Mutating a minibinder against flavodoxin

The target is flavodoxin from Idiomarinaceae: MTNTIHILVGTTSGNTEALADHVQEILESHELSTEMHYEPTFDSLPKSGVWLIFLATHGAGDYADSMLDFYDVIAEANAPLLPDLSYAVCAIGESCYDTFCEAGRHCDEQLSILNATRLFERLEIDMMHDDPEQKATYWINQSIDKLRSYPHQ

The starting design is a helical minibinder of 92 residues: SLSREEILEEAEELLEEVAELAEEKGVDPEEIRERLEEVRERFEKNFDLDPLDQGIYNAILRAAGSPELAKFLYNQAKPLFREFVRRVRRGR

The two are predicted to dock like this:
């Protein structure tokens, strides 16, 4: 049985989608099966395996509209525990704003509170100063082995 | 579909509407317009809707000086931003 990496994308624009698409191509080139979710809903996602999350920050540190349903579920006091889930987060923002990468940081912290396993450290991409493709490429290439051998397979 | 120049014109109209909303609630016109001009310049460079939305909130916050007022005004501006997004992106 091939384990599928679920790539969740929280963005209004094309730049974060393009970055997620780029990472998908890298993962597929390493023979890792992936599924893209551009408007993920919490209930539609498997609660085990791997979530790889690309999340741009909006407003006052908010998630993009495409992930508000997801946010509503994980942020509740009675959010379901996710003990069989592994994940990693790529946060995207601009460091000129006080709320830089807050959505991705919240997502990372909240999934950990819900007992999901962080496979590797959150990436924070500063669109003002970074080469996002180069930075994400390095991040994912360093993590291929962890994506092959995550817990609970 | 809209050209790059048309999208930039639509963004300028959006930011003008945001400025007017803020001014109606007592935010200093010179402060809000200066901050929103910075947002427009950033959007012209990066052409990215995510920081455009974040920039609108931050412009209001810096001009109003109150997180409570900024969140209130941002929530009133959000429908304008969503309509702008619908015009810029293909429908989904």
């Amino acid at each position: 049985m091939t384990n599928t990496i679920h790539i969740l994308v929280g963005t209004t624009s094309g730049n974060t989608e393009a970055l997620a698409d780029h990472v998908q191509e890298i993962l597929e080139s390493h023979e890792l099966s992936t599924e893209m979710h551009y408007e993920p809903t919490f209930d539609s996602l498997p609660k085990s395996g791997v979530w790889l999350i690309f999340l741009a920050t909006h407003g006052a540190g908010d998630y993009a509209d495409s992930m508000l349903d997801f946010y509503d579920v994980i942020a509740e006091a009675n959010a379901p525990l996710l003990p069989d889930l592994s994940y990693a987060v790529c946060a995207i923002g601009e460091s000129c704003y006080d709320t830089f990468c807050e959505a991705g940081r919240h997502c990372d912290e909240q999934l950990s509170i819900l007992n999901a396993t962080r496979l590797f450290e959150r990436l924070e991409i500063d669109m003002m100063h970074d080469d996002p493709e180069q930075k994400a490429t390095y991040w994912i290439n360093q993590s291929i082995d962890k994506l092959r051998s995550y817990p609970h397979q | 579909s809209l050209s790059r120049e048309e999208i930039l014109e639509e963004a300028e109209e959006l930011l003008e509407e945001v400025a007017e909303l803020a001014e109606e609630k007592g935010v200093d016109p010179e402060e809000i317009r200066e901050r929103l001009e910075e947002v427009r310049e950033r959007f012209e460079k990066n052409f990215d809707l995510d920081p455009l939305d974040q920039g609108i909130y931050n412009a209001i916050l810096r001009a109003a000086g109150s997180p409570e007022l900024a969140k209130f005004l941002y929530n009133q501006a959000k429908p304008l931003f969503r309509e702008f997004v619908r015009r810029v992106r293909r429908g989904r």

The site on the target consists mostly of loops. One carries the hydroxyl-bearing T11, T12 and S13. Another runs through T57, H58, G59 and A60 toward the acidic D62 and D65, and a third presents E94, C96, Y97, D98 and T99, with M128 nearby. The binder lays its helix 3 across these loops, while helices 2 and 4 reach the edges of the site.

All structures and binding outcomes here come from computation, and none has been measured. Each trial makes a mutation in the working design, the best design up to that point, and is judged against it.

Trial 1. R42I replaces an arginine in binder helix 2 that forms a salt bridge with target E94 and rests against target M128. In the modelled complex, the R42I variant binds less favorably than the working design. The isoleucine only grazes target E94, C96 and Y97. A short, uncharged side chain probably lacks both the reach and the attraction that arginine offers to E94. R42 stays.

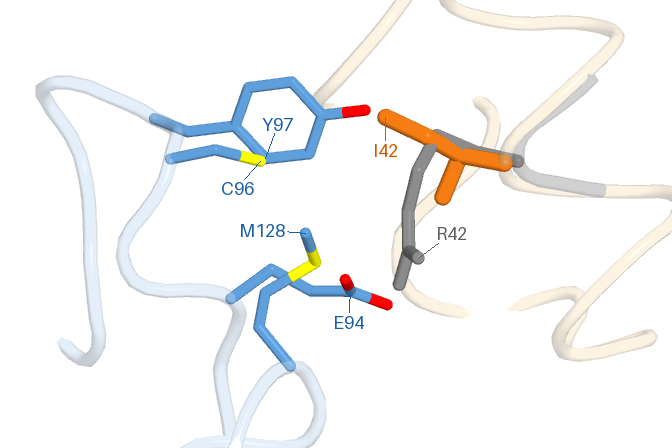
Binder mutation R42I, with the old side chain in gray, the new one in orange, and target E94, C96, Y97 and M128 in blue. These views use one predicted model apiece and draw its polar contacts as dashes; only those that persist from model to model count as bonds in the text.

Trial 2. R42W puts a large aromatic ring in place of the same arginine, the partner of target E94 and M128. Due to R42W, the predicted interaction is undermined. Tryptophan hardly engages either residue, and hydrogen bonds disappear from binder N46 to target E94 and from binder D48 and D50 to target S13. Since neither hydrophobic replacement matches arginine, its positive charge and flexible reach likely matter more than bulk. The mutation is dropped.

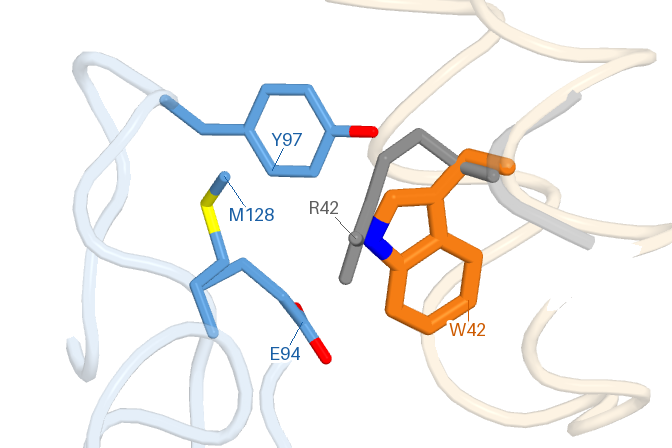
Binder mutation R42W beside target E94, Y97 and M128.

Trial 3. N46E changes an asparagine in binder helix 2 that hydrogen-bonds to target E94. Adding N46E to the binder is expected to make binding far weaker. No reliable placement of the variant emerges, so its contacts cannot be described. A plausible explanation is that the mutation removes a hydrogen-bond donor and sets a negative charge beside the negative E94. N46 is retained.

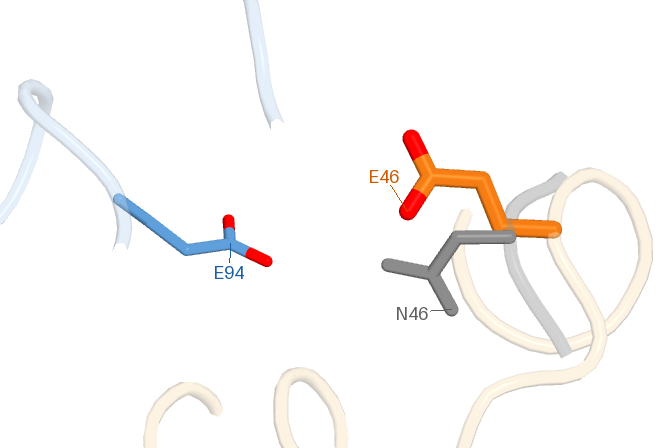
Binder mutation N46E with target E94.

Trial 4. D50I alters an aspartate near the start of binder helix 3. This residue hydrogen-bonds to the target at T11, S13, H58 and the backbone of T12, and fits against T11, A56 and H58. If D50I is tested, it is predicted to come out far behind the working design. The model cannot position this variant with confidence. Hydroxyls and backbone amides make a natural home for a carboxylate, and isoleucine would probably cover these groups without satisfying them. D50 remains.

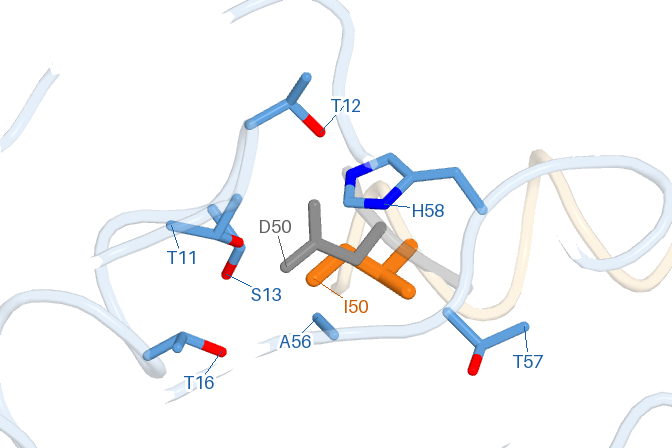
Binder mutation D50I among target T11, T12, S13, T16, A56, T57 and H58.

Trial 5. Q54E turns an amide into an acid in binder helix 3. The glutamine lies against target T57, H58 and Y97 and hydrogen-bonds to both the side chain and backbone of target T99. In the computed complex, the Q54E variant binds more favorably than the working design. Glutamate gives up the backbone bond but keeps the other contacts and also packs against T99, while binder N58 gains a hydrogen bond to that threonine. With shape nearly unchanged, the likely advantage is that a carboxylate is a stronger hydrogen-bond acceptor in this polar niche. Q54E joins the working design.

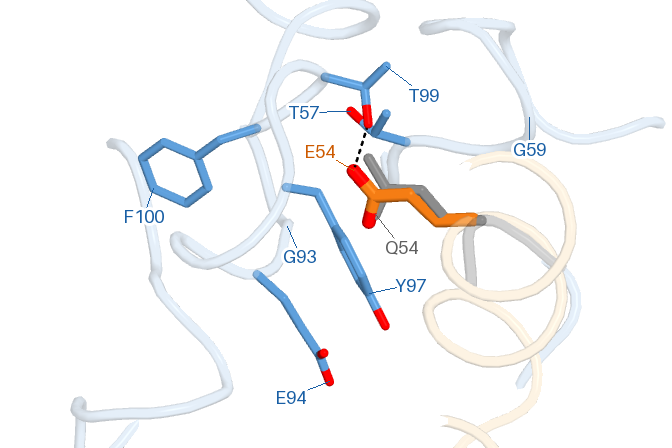
Binder mutation Q54E amid target T57, G59, G93, E94, Y97, T99 and F100.

Trial 6. R82Y replaces an arginine in binder helix 4 that makes a salt bridge with target D65. With R82Y, the modelled interaction is weakened. Tyrosine still leans on D65, but the charge pair is gone. This suggests that simply touching the aspartate is worth less than complementing its charge. R82 is kept.

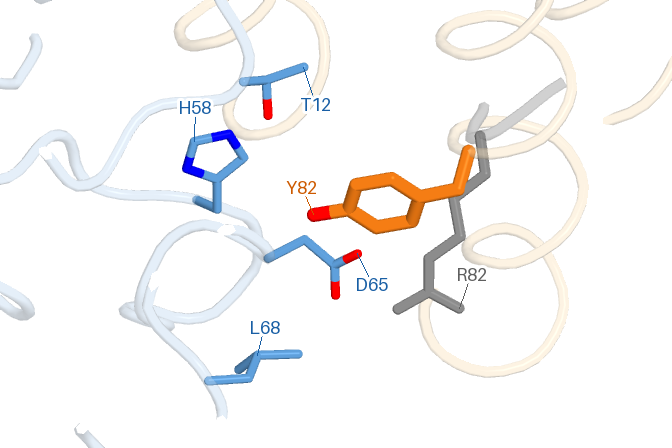
Binder mutation R82Y with target T12, H58, D65 and L68.

Trial 7. R62H changes an arginine late in binder helix 3, which in the working design hydrogen-bonds to the backbone of target C96. Adding R62H should leave predicted binding about the same. Histidine bonds to target D98 instead, while binder D48, L49 and F81 lose their packing against target N15, S13 and T12, respectively. The new bond may offset these losses, or all of these contacts may count for little. The working design does not change.

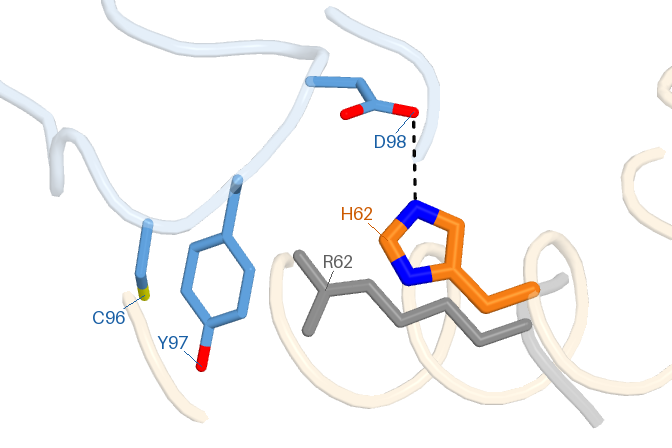
Binder mutation R62H next to target C96, Y97 and D98.

Trial 8. N58S shortens a residue in binder helix 3 that sits against target Y97 and hydrogen-bonds to target T99. If N58S is tested, it is expected to come out ahead of the working design. Serine keeps the Y97 contact and loses the T99 bond. Elsewhere, binder R42 gains packing with target M128 and binder D50 gains a hydrogen bond to target T12, while binder L49 and F81 lose contact with target S13 and T12, respectively. The local contacts do not explain the gain, though a smaller side chain may let the helix settle more comfortably. N58S is carried forward alongside Q54E.

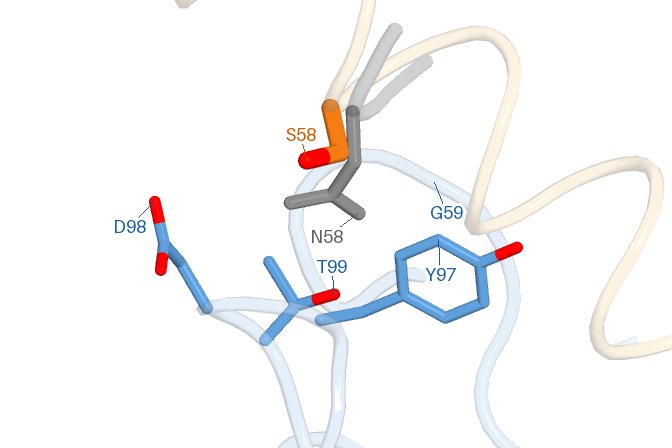
Binder mutation N58S near target G59, Y97, D98 and T99.

Trial 9. F47L changes a phenylalanine in the binder loop between helices 2 and 3, where it has no consistent contact with the target. In the predicted complex, the F47L variant binds about as favorably as the working design. Leucine finds no lasting partner either, so the ring seems unnecessary for recognition. F47 stays.

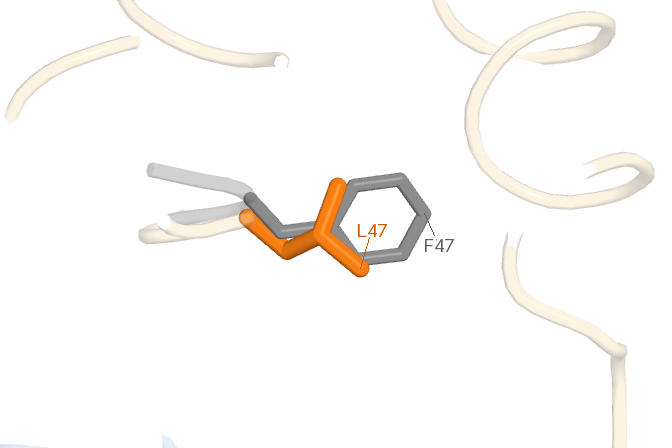
Binder mutation F47L, with no target residue near enough to be drawn.

Trial 10. R62H is now made in the design carrying S58, where binder R62 only brushes target C96 and D98. With R62H, the computed interaction is essentially undisturbed. Histidine again hydrogen-bonds to D98. Binder R42 also gains a hydrogen bond to target Y97, binder D50 packs against target S13, and binder R89 forms a salt bridge with target E17. These additions bring no clear benefit, a reminder that more contacts need not mean a better design. The mutation is not adopted.

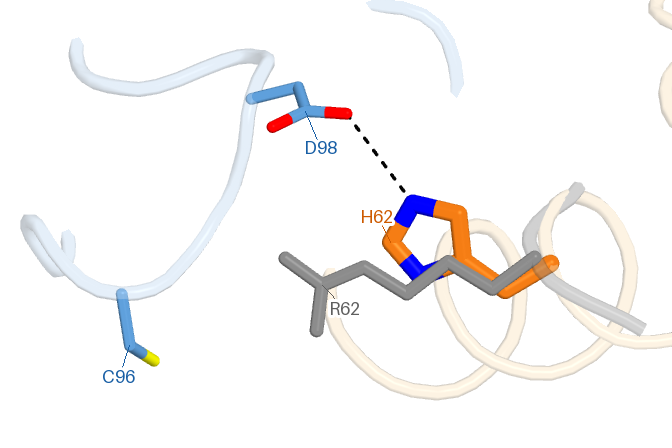
Binder mutation R62H beside target C96 and D98.

Trial 11. G55F adds a ring at a glycine in binder helix 3 that makes only glancing contact with target Y97. Adding G55F to the binder is predicted to make binding much weaker. No trustworthy bound arrangement is found. Glycine usually destabilizes a helix, but here its lack of a side chain may leave room for Y97, with which phenylalanine could collide. G55 is retained.

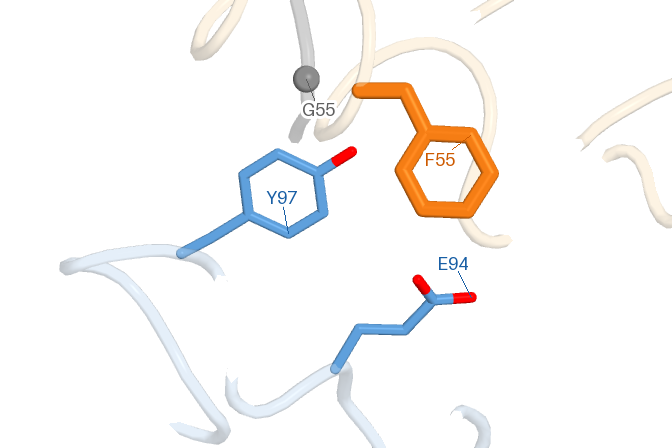
Binder mutation G55F with target E94 and Y97.

Trial 12. A22V enlarges an alanine in binder helix 1 that has no regular partner on the target. If A22V is tested, it is expected to come out roughly level with the working design. Valine also stays out of the interface. Contacts shift elsewhere: binder D50 trades a hydrogen bond to target T12 for packing and gains a bond to target S13, binder D53 replaces K78 in bonding to target H58, and binder Y74 loses its bond to the backbone of target G59. Such indirect shifts may just reflect variation between predictions. A22 remains.

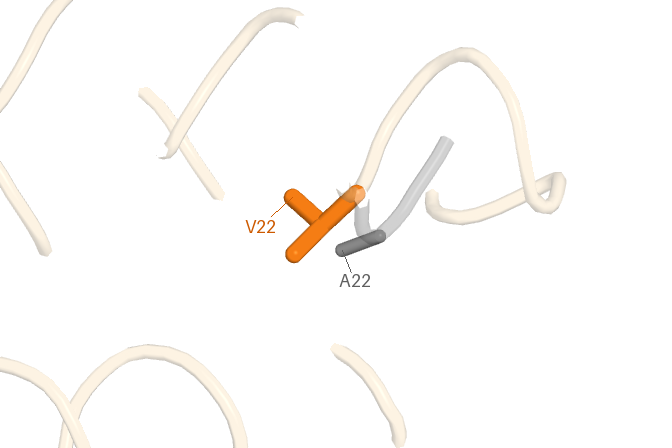
Binder mutation A22V, with no target residue within drawing range.

Trial 13. R62F puts a nonpolar ring in place of the binder arginine that lightly touches target C96 and D98. In the modelled complex, the R62F variant binds far less favorably than the working design. Its position on the target is too uncertain for contacts to be read. Phenylalanine is larger than histidine and cannot hydrogen-bond to D98, so it may fit poorly against this polar edge. R62 stays.

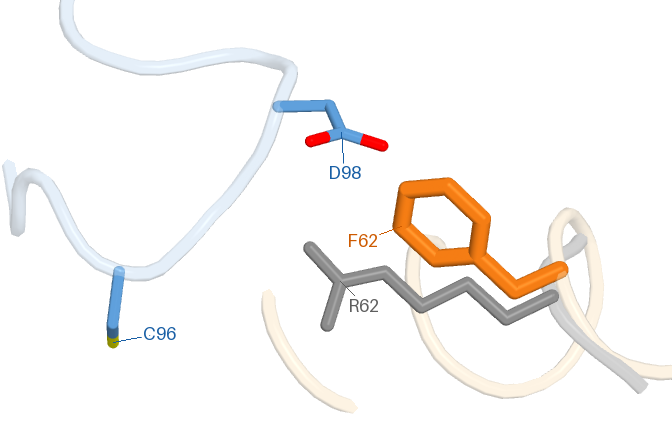
Binder mutation R62F, laid onto the earlier design's pose, with target C96 and D98.

Trial 14. E34R reverses the charge of a glutamate in binder helix 2 that makes no persistent target contact. After E34R, the predicted interaction is about as strong as before. Arginine does not engage the target either, and binder D50 exchanges a hydrogen bond to target T12 for packing. Although the site is rich in acids, extra positive charge seems to offer little without a partner in reach. E34 is kept.

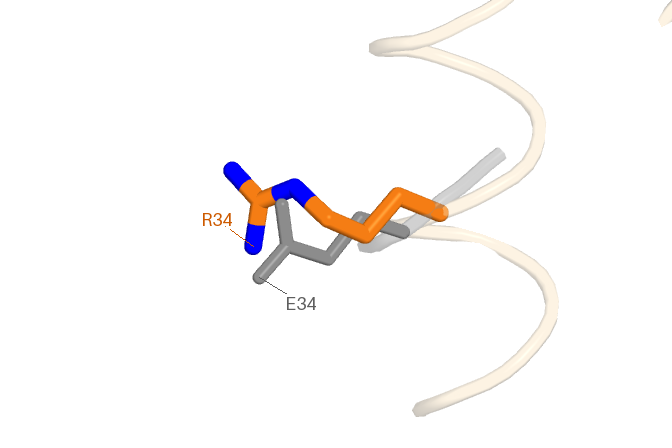
Binder mutation E34R, with no target residue close enough to appear.

Trial 15. E24K reverses a charge in binder helix 1, at another glutamate outside the interface. Adding E24K should make little difference to computed binding. Lysine forms no stable target contact, and the only addition is packing between binder D50 and target T12. The position of a charge again appears to matter more than the binder's net charge. The mutation is set aside.

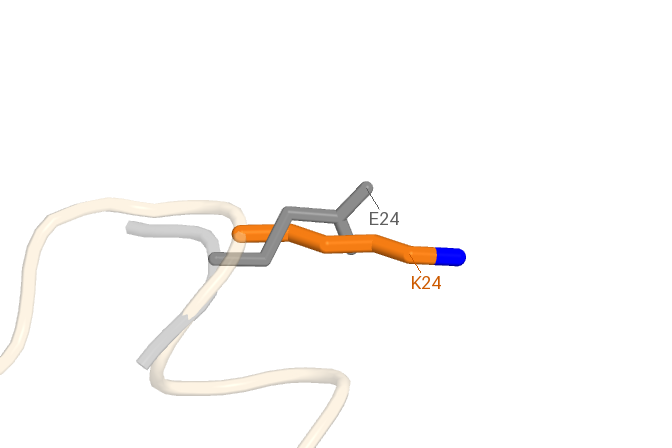
Binder mutation E24K, with no target residue near enough to show.

Trial 16. E54Q restores the original glutamine while S58 stays in place. The binder's glutamate nestles against target T57, H58, Y97 and T99 and hydrogen-bonds to T99. If E54Q is tested, it is predicted to fall far behind the working design. Glutamine bonds to the side chain and backbone of T99 but packs only against T57 and Y97. Binder D53 gains a hydrogen bond to target H58, yet binder helix 4 loses the K71 salt bridge to target D62, the Y74 bond to the backbone of target G59, and the K78 bond to target H58. Together with trial 5, this suggests that the carboxylate matters and may help seat the binder so that helix 4 can engage. E54 remains.

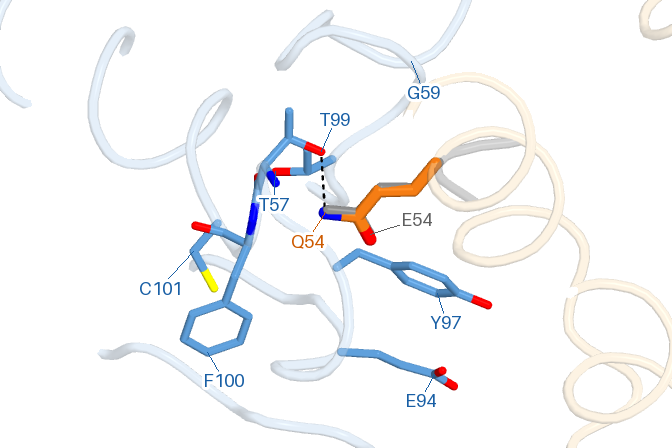
Binder mutation E54Q among target T57, G59, E94, Y97, T99, F100 and C101.

Trial 17. R62Y places a hydroxyl-bearing ring where the binder's arginine skims target C96 and D98. Adding R62Y is expected to make binding far weaker. Tyrosine scarcely meets D98. Binder R42 gains a hydrogen bond to target Y97, but binder K71 loses its packing with target A60 and its salt bridge to target D62, and binder Y74 loses its bond to the backbone of target G59. Since tyrosine and phenylalanine both fare badly while histidine is tolerated, the larger ring is the likely trouble, though the contacts do not show why. R62 is retained.

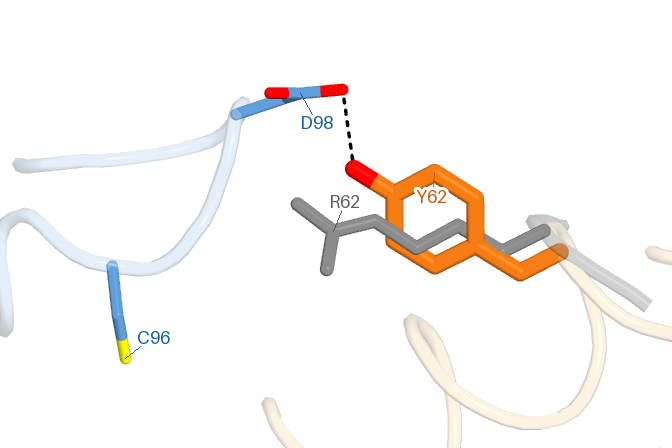
Binder mutation R62Y near target C96 and D98.

The best design overall carries Q54E/N58S. Its interface is confidently modelled, and it is predicted to bind far more favorably than the starting design.

Its sequence is: SLSREEILEEAEELLEEVAELAEEKGVDPEEIRERLEEVRERFEKNFDLDPLDEGIYSAILRAAGSPELAKFLYNQAKPLFREFVRRVRRGR

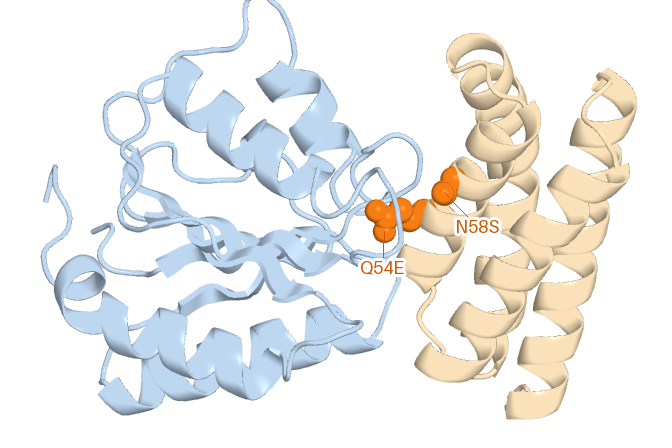
The whole final complex, with the target in pale blue, the binder in pale orange, and the side chains changed by Q54E/N58S as orange spheres.

The predictions favor a binder that presents two carboxylates from helix 3 to the target's polar loops: D50 toward target T11, T12 and H58, and E54 toward target T57, H58, Y97 and T99. Beside target Y97 they favor small residues, glycine over phenylalanine at binder position 55 and serine over asparagine at 58. Around this center they favor partners for the target's acids, with the positive R42 and the hydrogen-bond donor N46 facing target E94, and R82 facing target D65. Binder K71, Y74 and K78 also contact the target in the final model, though no trial mutates them.

The predictions argue against hydrophobic replacements for binder R42 or D50, an acid at 46, a neutral amide at 54, and loss of the positive charge at 82. Position 62 accepts arginine or histidine, but phenylalanine and tyrosine are best avoided there, however marginal its contacts look. The mutations tried outside the interface, at binder positions 22, 24, 34 and 47, leave predicted binding about where it was.